Substitutions in a minibinder against a bacterial PilT domain-containing protein

The target is a bacterial PilT domain-containing protein.

Target sequence: MELTQPLILLDTNIVLYFLGGRLANPLASGQYLVSVITEIELLSYPNLRPDEETQIIDFLNKISVVSIDSDIKKLTISLRKQYKLRLPDAIIAATAQSLNATLLTNDVRLTNLTEINIQTVQLK

Starting binder sequence: QGASIYDKLALESEYEKLKEDIEDINEEEFEKALKIIESFLSDPYLAELAEKYADENKELFEKKLNQ

Structure prediction before any mutation:
Amino acid sequence: MELTQPLILLDTNIVLYFLGGRLANPLASGQYLVSVITEIELLSYPNLRPDEETQIIDFLNKISVVSIDSDIKKLTISLRKQYKLRLPDAIIAATAQSLNATLLTNDVRLTNLTEINIQTVQLK
Amino acid sequence: QGASIYDKLALESEYEKLKEDIEDINEEEFEKALKIIESFLSDPYLAELAEKYADENKELFEKKLNQ
């Protein structure tokens, strides 16, 4: 029997909740990923201390960071035509759609998408 | 004692998204977003920051709640 675990893509705010210890429940078992957009957002916050930046890098090293390929580009364009999405959000949603991954997000705009399996998280 | 940088960044992101979204989302979606922000209020520092953001945007948020 396969030992395949579900693919779970985290949006940027979910990563922040995890790093800050705000998730009410532990993350479920699964293969965790983020978009390269999330990597860029996390590492570009102004005024991060070196220890805070190291924590982000250590987290990113434990999961998969997904680049934007031609399929994700096409899906991003399609989602932006259908929905009023910020470009980073559309790339993140398109990444989940391309991989058939569950997108973990509390963002109200993203929870309305029908193309992606969306799950929200409870906060403490 | 104090909130982590990640908590502060998450709260700021949630407020910025709500401000950008407020004209386009319905009342139910607005209340869901507000409940996410309310989850931060158990920490006094985050509650003070949330109050600052709410005060800066009071008219906009109150208008939406009264629709």
């Amino acid at each position: 029997m396969e030992l395949t675990q579900p693919l779970i893509l985290l949006d940027t705010n979910i990563v922040l909740y995890f790093l800050g210890g705000r998730l009410a429940n532990p993350l479920a078992s699964g293969q965790y990923l983020v978009s390269v957009i999330t990597e860029i957002e996390l590492l570009s916050y102004p005024n991060l201390r070196p220890d805070e930046e190291t924590q982000i890098i250590d987290f990113l090293n434990k999961i998969s960071v997904v680049s934007i390929d031609s399929d994700i580009k096409k899906l991003t364009i399609s989602l932006r035509k259908q929905y009023k999405l910020r470009l980073p959000d559309a790339i993140i949603a398109a990444t989940a759609q391309s991989l058939n991954a569950t997108l973990l997000t509390n963002d109200v705009r993203l929870t309305n998408l029908t193309e992606i399996n969306i799950q929200t998280v409870q906060l403490k | 004692q104090g909130a982590s940088i990640y908590d502060k960044l998450a709260l700021e992101s949630e407020y910025e998204k709500l401000k950008e979204d407020i004209e386009d989302i319905n009342e139910e979606e607005f209340e869901k977003a507000l409940k996410i922000i309310e989850s931060f209020l158990s920490d006094p520092y985050l509650a003070e920051l949330a109050e600052k953001y709410a005060d800066e945007n009071k008219e906009l948020f109150e208008k939406k709640l009264n629709q």

All structures and binding outcomes described here are computed predictions, and none comes from an assay.

The first mutant carries A33M, in the binder's second helix, where Ala33 only grazes target Val108. It scores level with the starting design, which remains the parent. Met33 does rest against Val108, but this added hydrophobic contact appears to be worth little.

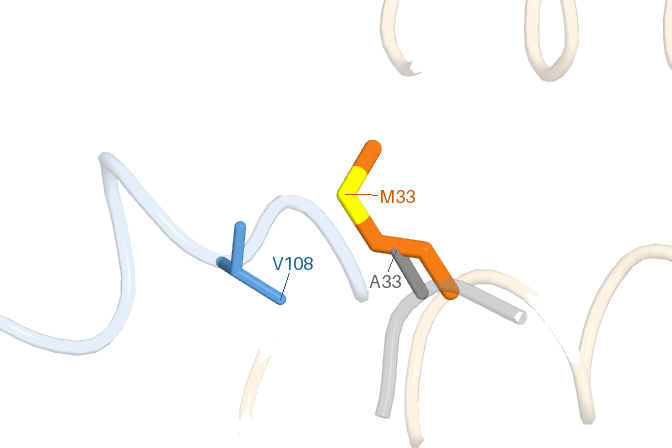
A33M beside target Val108, with the old side chain in gray, the new one in orange and the target in blue. Here and below, any dashes link polar atoms that lie close in one sampled model; the text goes by what most predictions agree on, which may be fewer bonds.

A10E replaces an alanine in the binder's first helix that lies against target Leu16 and Tyr17. The mutant scores far below the parent and is dropped. No reliable bound arrangement emerges, so its contacts are unknown. A larger, charged side chain probably cannot fit against this nonpolar patch without crowding it and burying a carboxylate.

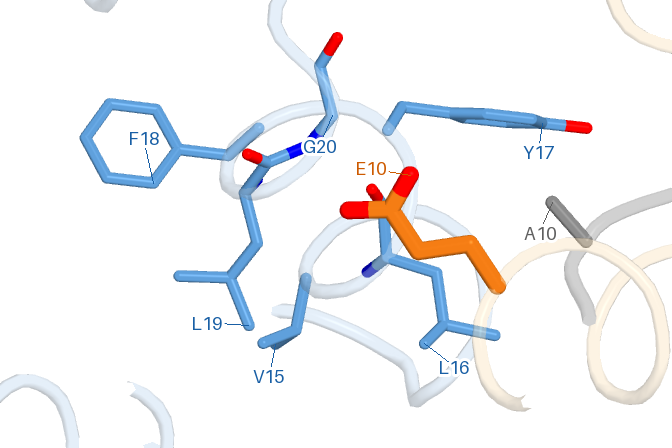
A10E laid onto the parent's pose, near target Leu16, Tyr17 and their neighbours.

E20D shortens binder Glu20, a first-helix residue that forms a salt bridge with target Arg86. The substitution is predicted to be harmless, without a gain, and is not kept. Asp20 scarcely reaches target Arg86 or Arg109, and binder Lys17 loses its backbone hydrogen bond with Arg86. Neither lost interaction seems essential.

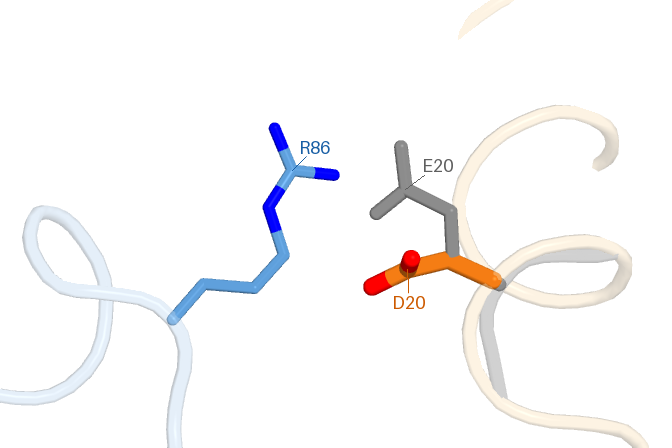
E20D and target Arg86.

In E14D, the residue shortened is Glu14 of the binder's first helix, which hydrogen-bonds to target Asn13 and Tyr17. The modelled interface improves, and this mutant becomes the parent. Asp14 keeps both hydrogen bonds and, in this model, also lies against Tyr17. A shorter side chain may reach the same partners with a closer fit and less flexibility to lose on binding.

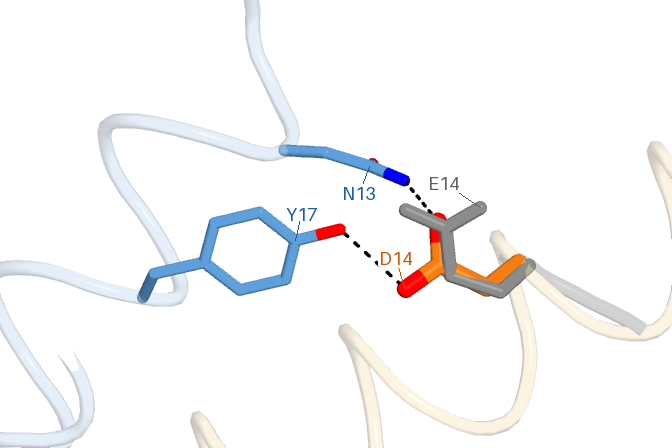
E14D with target Asn13 and Tyr17.

The next mutant is A3P+K32F+D55N. Binder Ala3, in a loop, and Asp55, in the third helix, have no persistent contact with the target, while Lys32 in the second helix just brushes target Val108. The combination is expected to enhance affinity, and all three substitutions pass into the new parent. Phe32 settles against target Asn106, Val108 and Thr120, and binder Tyr6 gains packing with target Glu52. Binder Pro3 and Asn55 stay out of the interface. The aromatic ring is the most visible difference, but the gain cannot be assigned to any one of three simultaneous substitutions.

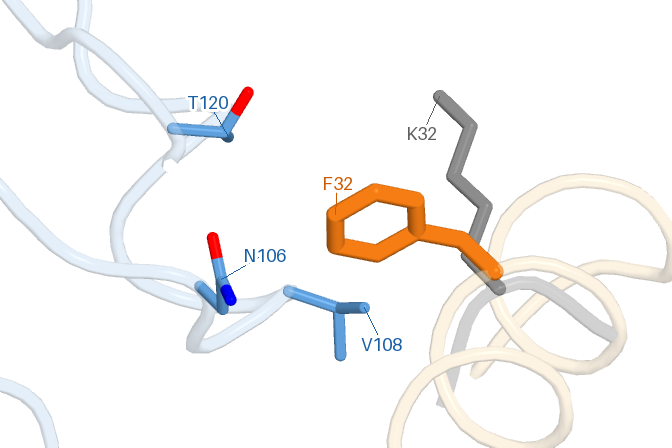
K32F with target Asn106, Val108 and Thr120.

D7W puts tryptophan in place of Asp7 in the binder's first helix, which rests on target Arg22 and forms a salt bridge with it. The substitution is predicted to diminish binding severely and is rejected. The complex can no longer be modelled with confidence. The indole is probably too bulky for the space beside target Gly20 and Arg22, although this mutant alone cannot separate added size from lost charge.

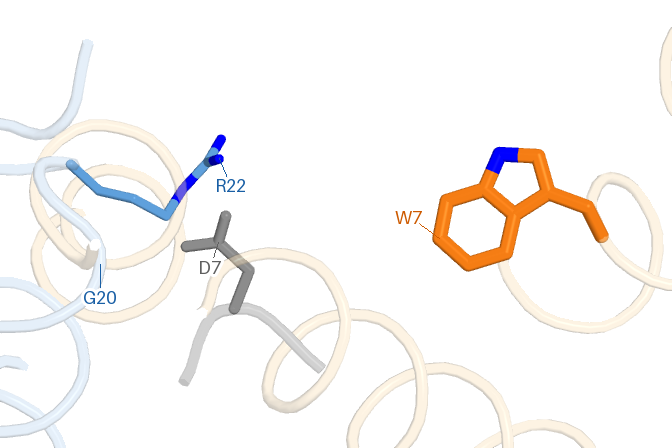
D7W superimposed on the parent's pose, beside target Gly20 and Arg22.

D14E returns glutamate to the binder position where aspartate hydrogen-bonds to target Asn13 and Tyr17. This mutant scores below the parent, so Asp14 stays. Glu14 makes the same hydrogen bonds, while binder Tyr6 loses its packing with target Glu52. The preference for aspartate now holds in two backgrounds, which suggests that side-chain length matters even when the bonding partners are identical.

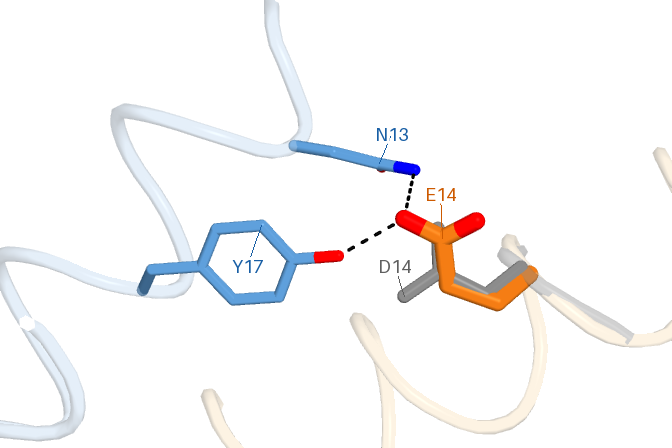
D14E with target Asn13 and Tyr17.

N57A alters Asn57 in the binder's third helix, a residue with no lasting target contact. It is predicted to be helpful, and the mutant takes over as parent. Ala57 is also away from the target. Elsewhere, binder Asp7 gains contact with target Gly20, and binder Ser39 loses contact with target Leu123. These shifts do not clearly explain the result. Alanine favors helices more than asparagine does, so it may steady the binder's fold.

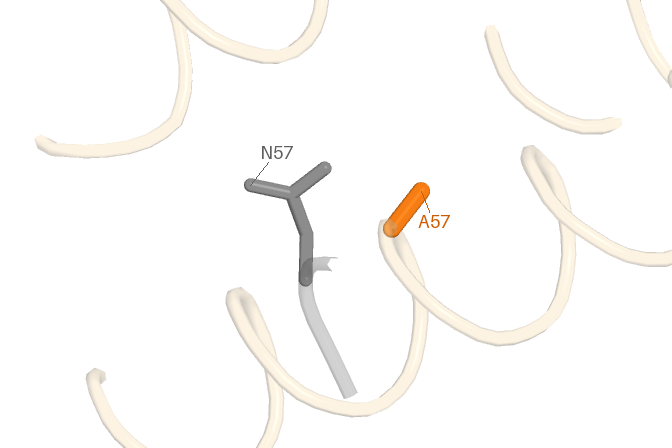
N57A, with the previous binder laid onto the new pose and no target residue near enough to draw.

D7S acts on binder Asp7, which now touches target Gly20 as well as pairing with target Arg22. Predicted binding is essentially unchanged, and the parent is retained. Ser7 hydrogen-bonds to the Gly20 backbone and still lies against Arg22, but the salt bridges to that arginine from both binder Asp7 and binder Asp43 are gone. Binder Ser39 and Phe40 pick up contacts with target Leu123 and Tyr17, respectively. Charge at position 7 thus seems dispensable when a small polar residue offers alternative contacts.

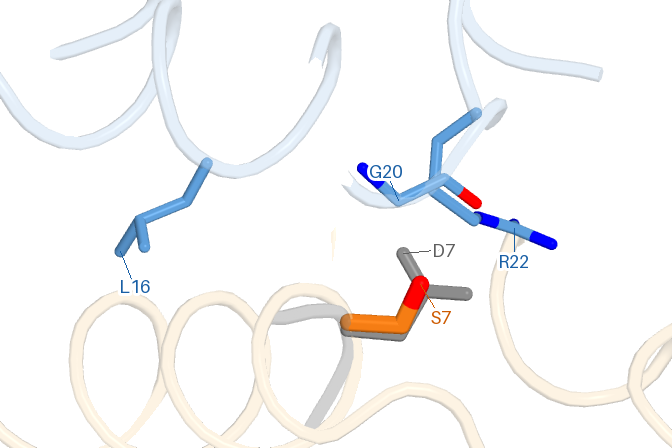
D7S with target Leu16, Gly20 and Arg22.

D24W changes a binder loop residue, Asp24, that leans on target Lys84 and forms salt bridges with it and with target Arg109. The mutant scores about the same as the parent and is not carried forward. Trp24 lies against both basic side chains. Its broad ring may recover through packing what is lost in charge pairing, and the loop apparently has room for it.

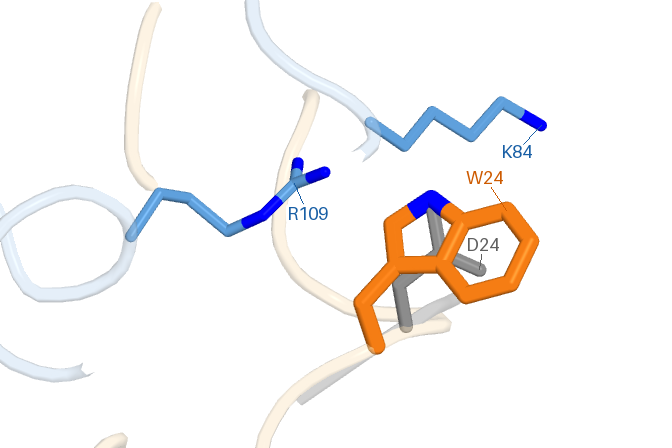
D24W with target Lys84 and Arg109.

D21G removes the side chain of Asp21 in the binder's first helix, which forms salt bridges with target Arg86 and Arg109, rests on the latter, and sits near the like-charged target Asp107. The modelled interface neither improves nor deteriorates, leaving the parent in place. Gly21 makes only glancing contact with Arg109, and binder Lys17 no longer packs against Arg86. Relief of repulsion from Asp107 may offset the lost attractions.

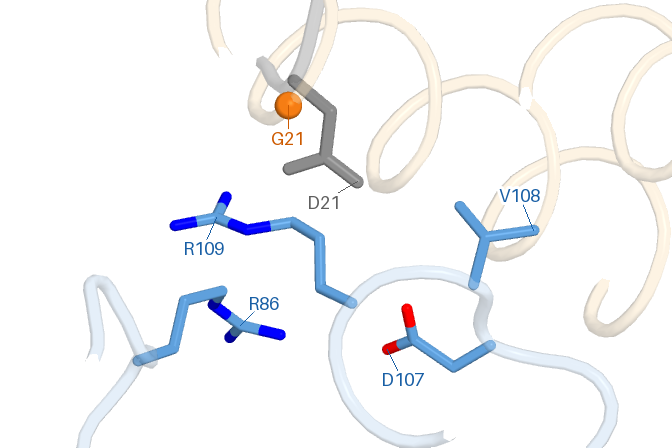
D21G with target Arg86, Asp107, Val108 and Arg109.

D7Y introduces tyrosine where binder Asp7 contacts target Gly20 and forms its salt bridge with target Arg22. It is expected to reduce affinity and is set aside. Tyr7 still touches Arg22 but loses the salt bridge and the Gly20 contact. Binder Phe40 comes away from Arg22 and binder Glu29 from target Val108, although binder Ser39 regains target Leu123. With serine tolerated and both aromatic residues disfavored, bulk is a likelier cause than lost charge.

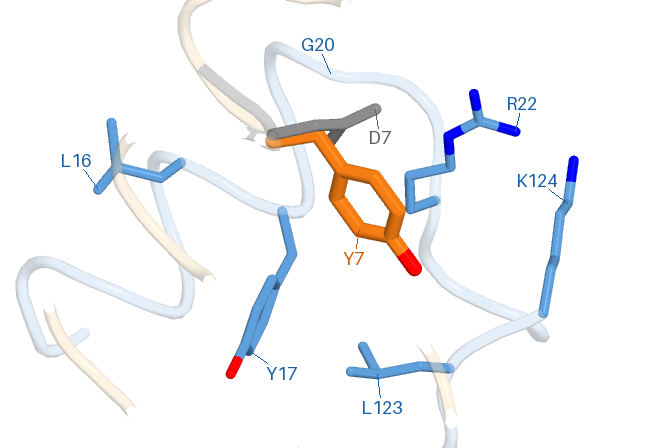
D7Y with target Leu16, Tyr17, Gly20, Arg22, Leu123 and Lys124.

A10T gives a branched, hydroxyl-bearing side chain to binder position 10, where alanine sits against target Leu16 and Tyr17. The modelled interface deteriorates, and Ala10 is kept. Thr10 holds those contacts and also reaches target Asn13, yet binder Asp7 loses packing with target Gly20, as does binder Asp24 with target Lys84. Even modest extra volume may nudge the helix off its seat, a reading consistent with the larger predicted penalty for glutamate.

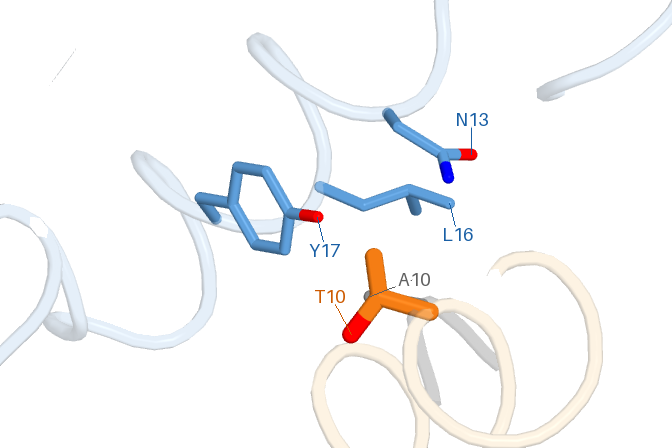
A10T with target Asn13, Leu16 and Tyr17.

A33I enlarges binder Ala33, which is only marginally in contact with target Val108. The substitution is predicted to be neutral and is not adopted. Ile33 meets Val108 more fully, while binder Asp24 loses its packing against target Lys84. As with methionine, covering more of this valine appears to bring no net benefit.

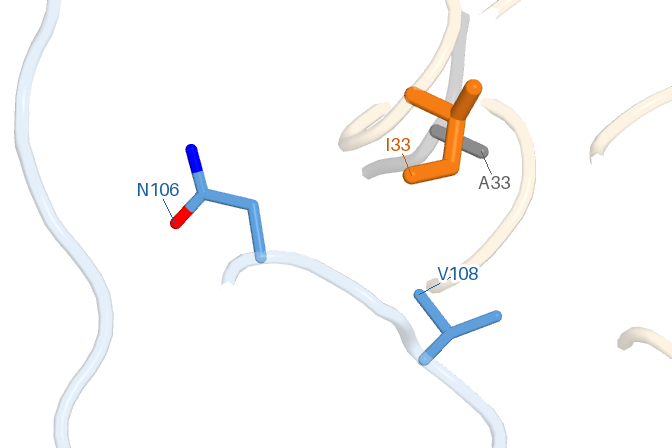
A33I with target Asn106 and Val108.

E20L exchanges binder Glu20, a salt-bridge partner of target Arg86, for a nonpolar residue. No appreciable change in affinity is expected, and the parent stands. Leu20 lies along Arg86, while packing is lost between binder Lys17 and that arginine and between binder Asp24 and target Lys84. Together with E20D, this suggests that the salt bridge contributes little, perhaps because water competes for both charges.

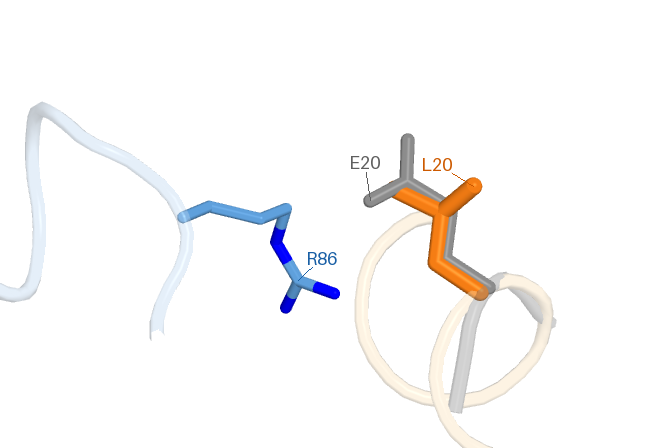
E20L and target Arg86.

Y6F removes the hydroxyl from Tyr6 in the binder's first helix. This tyrosine nestles among target Leu16, Leu19, Gly20, Glu52, Gln55 and Ile56, and hydrogen-bonds to Gln55 and the Glu52 backbone. The mutant scores on a par with the parent, which keeps tyrosine. Phe6 gives up the hydrogen bonds and the Gly20 contact but retains the remaining packing, so the ring probably matters more than the hydroxyl.

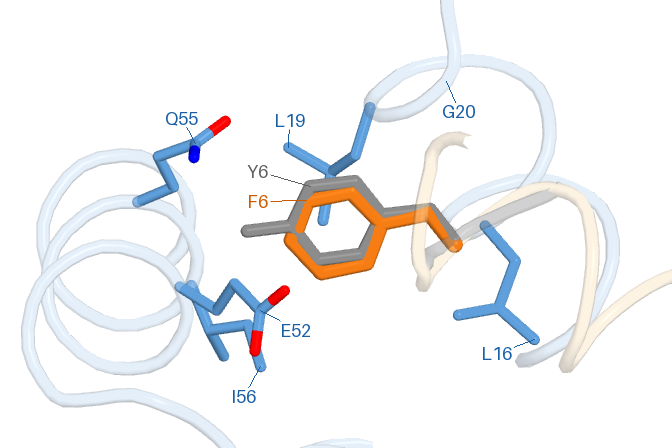
Y6F among target Leu16, Leu19, Gly20, Glu52, Gln55 and Ile56.

F32K restores lysine in place of binder Phe32, which covers target Asn106, Val108 and Thr120. The reversal is predicted to be harmless, with no advantage, and the parent is unchanged. Lys32 only skims Val108. The ring's contacts therefore seem dispensable in this background, which cautions against crediting Phe32 with the earlier gain from A3P+K32F+D55N.

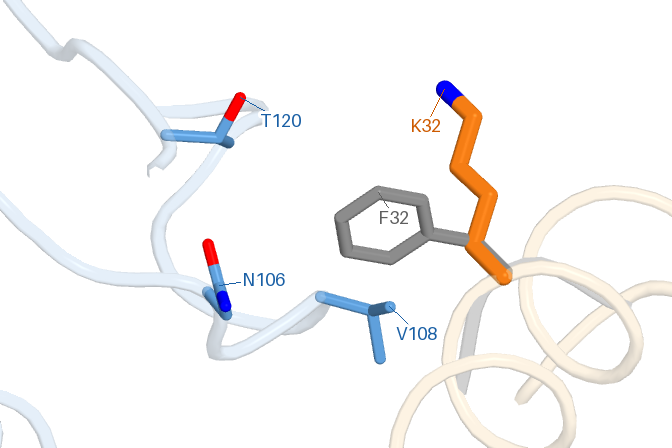
F32K with target Asn106, Val108 and Thr120.

The best design overall is the parent established by N57A, which carries A3P+E14D+K32F+D55N+N57A. It scores far above the starting design, and its interface is predicted with confidence.

Final binder sequence: QGPSIYDKLALESDYEKLKEDIEDINEEEFEFALKIIESFLSDPYLAELAEKYANEAKELFEKKLNQ

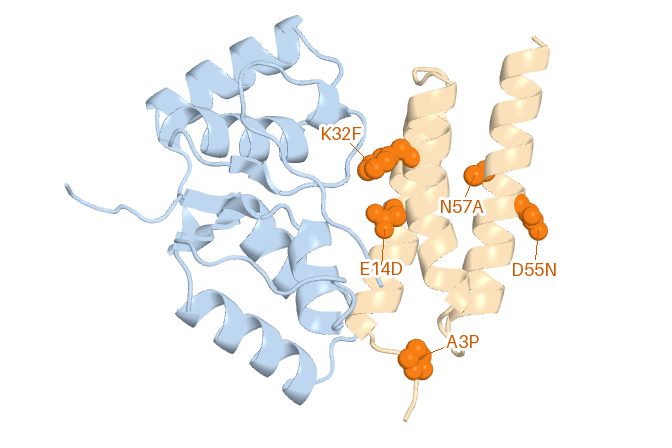
The whole final complex, with the target in pale blue, the binder in pale orange and the side chains that differ from the start as orange spheres.

The predictions favor a binder whose first helix fits closely against the target surface around Asn13, Leu16 and Tyr17. On the binder, this means an aromatic ring at position 6, either tyrosine or phenylalanine; a small polar residue at 7, aspartate or serine; alanine at 10; and aspartate in preference to glutamate at 14. Binder Ile5, Leu9, Ser13 and Lys17 also line this face, with Lys17 pairing with target Asp89 and Asp107. Binder Glu29, Ile36, Ser39, Phe40 and Asp43 extend the interface along the second helix and the following loop. Neither group is varied here, so their preferences are unknown. Away from the target, alanine is favored over asparagine at binder position 57, possibly through helix stability.

The binder's acidic residues at 20, 21 and 24 complement target Lys84, Arg86 and Arg109, but each can be replaced singly with little predicted effect. Larger hydrophobic residues at binder positions 32 and 33 add contact near target Val108 without a clear benefit of their own. What the predictions disfavor is extra bulk where the first helix approaches the target closely: tryptophan or tyrosine at binder position 7, threonine and especially glutamate at 10, and the longer acidic side chain at 14.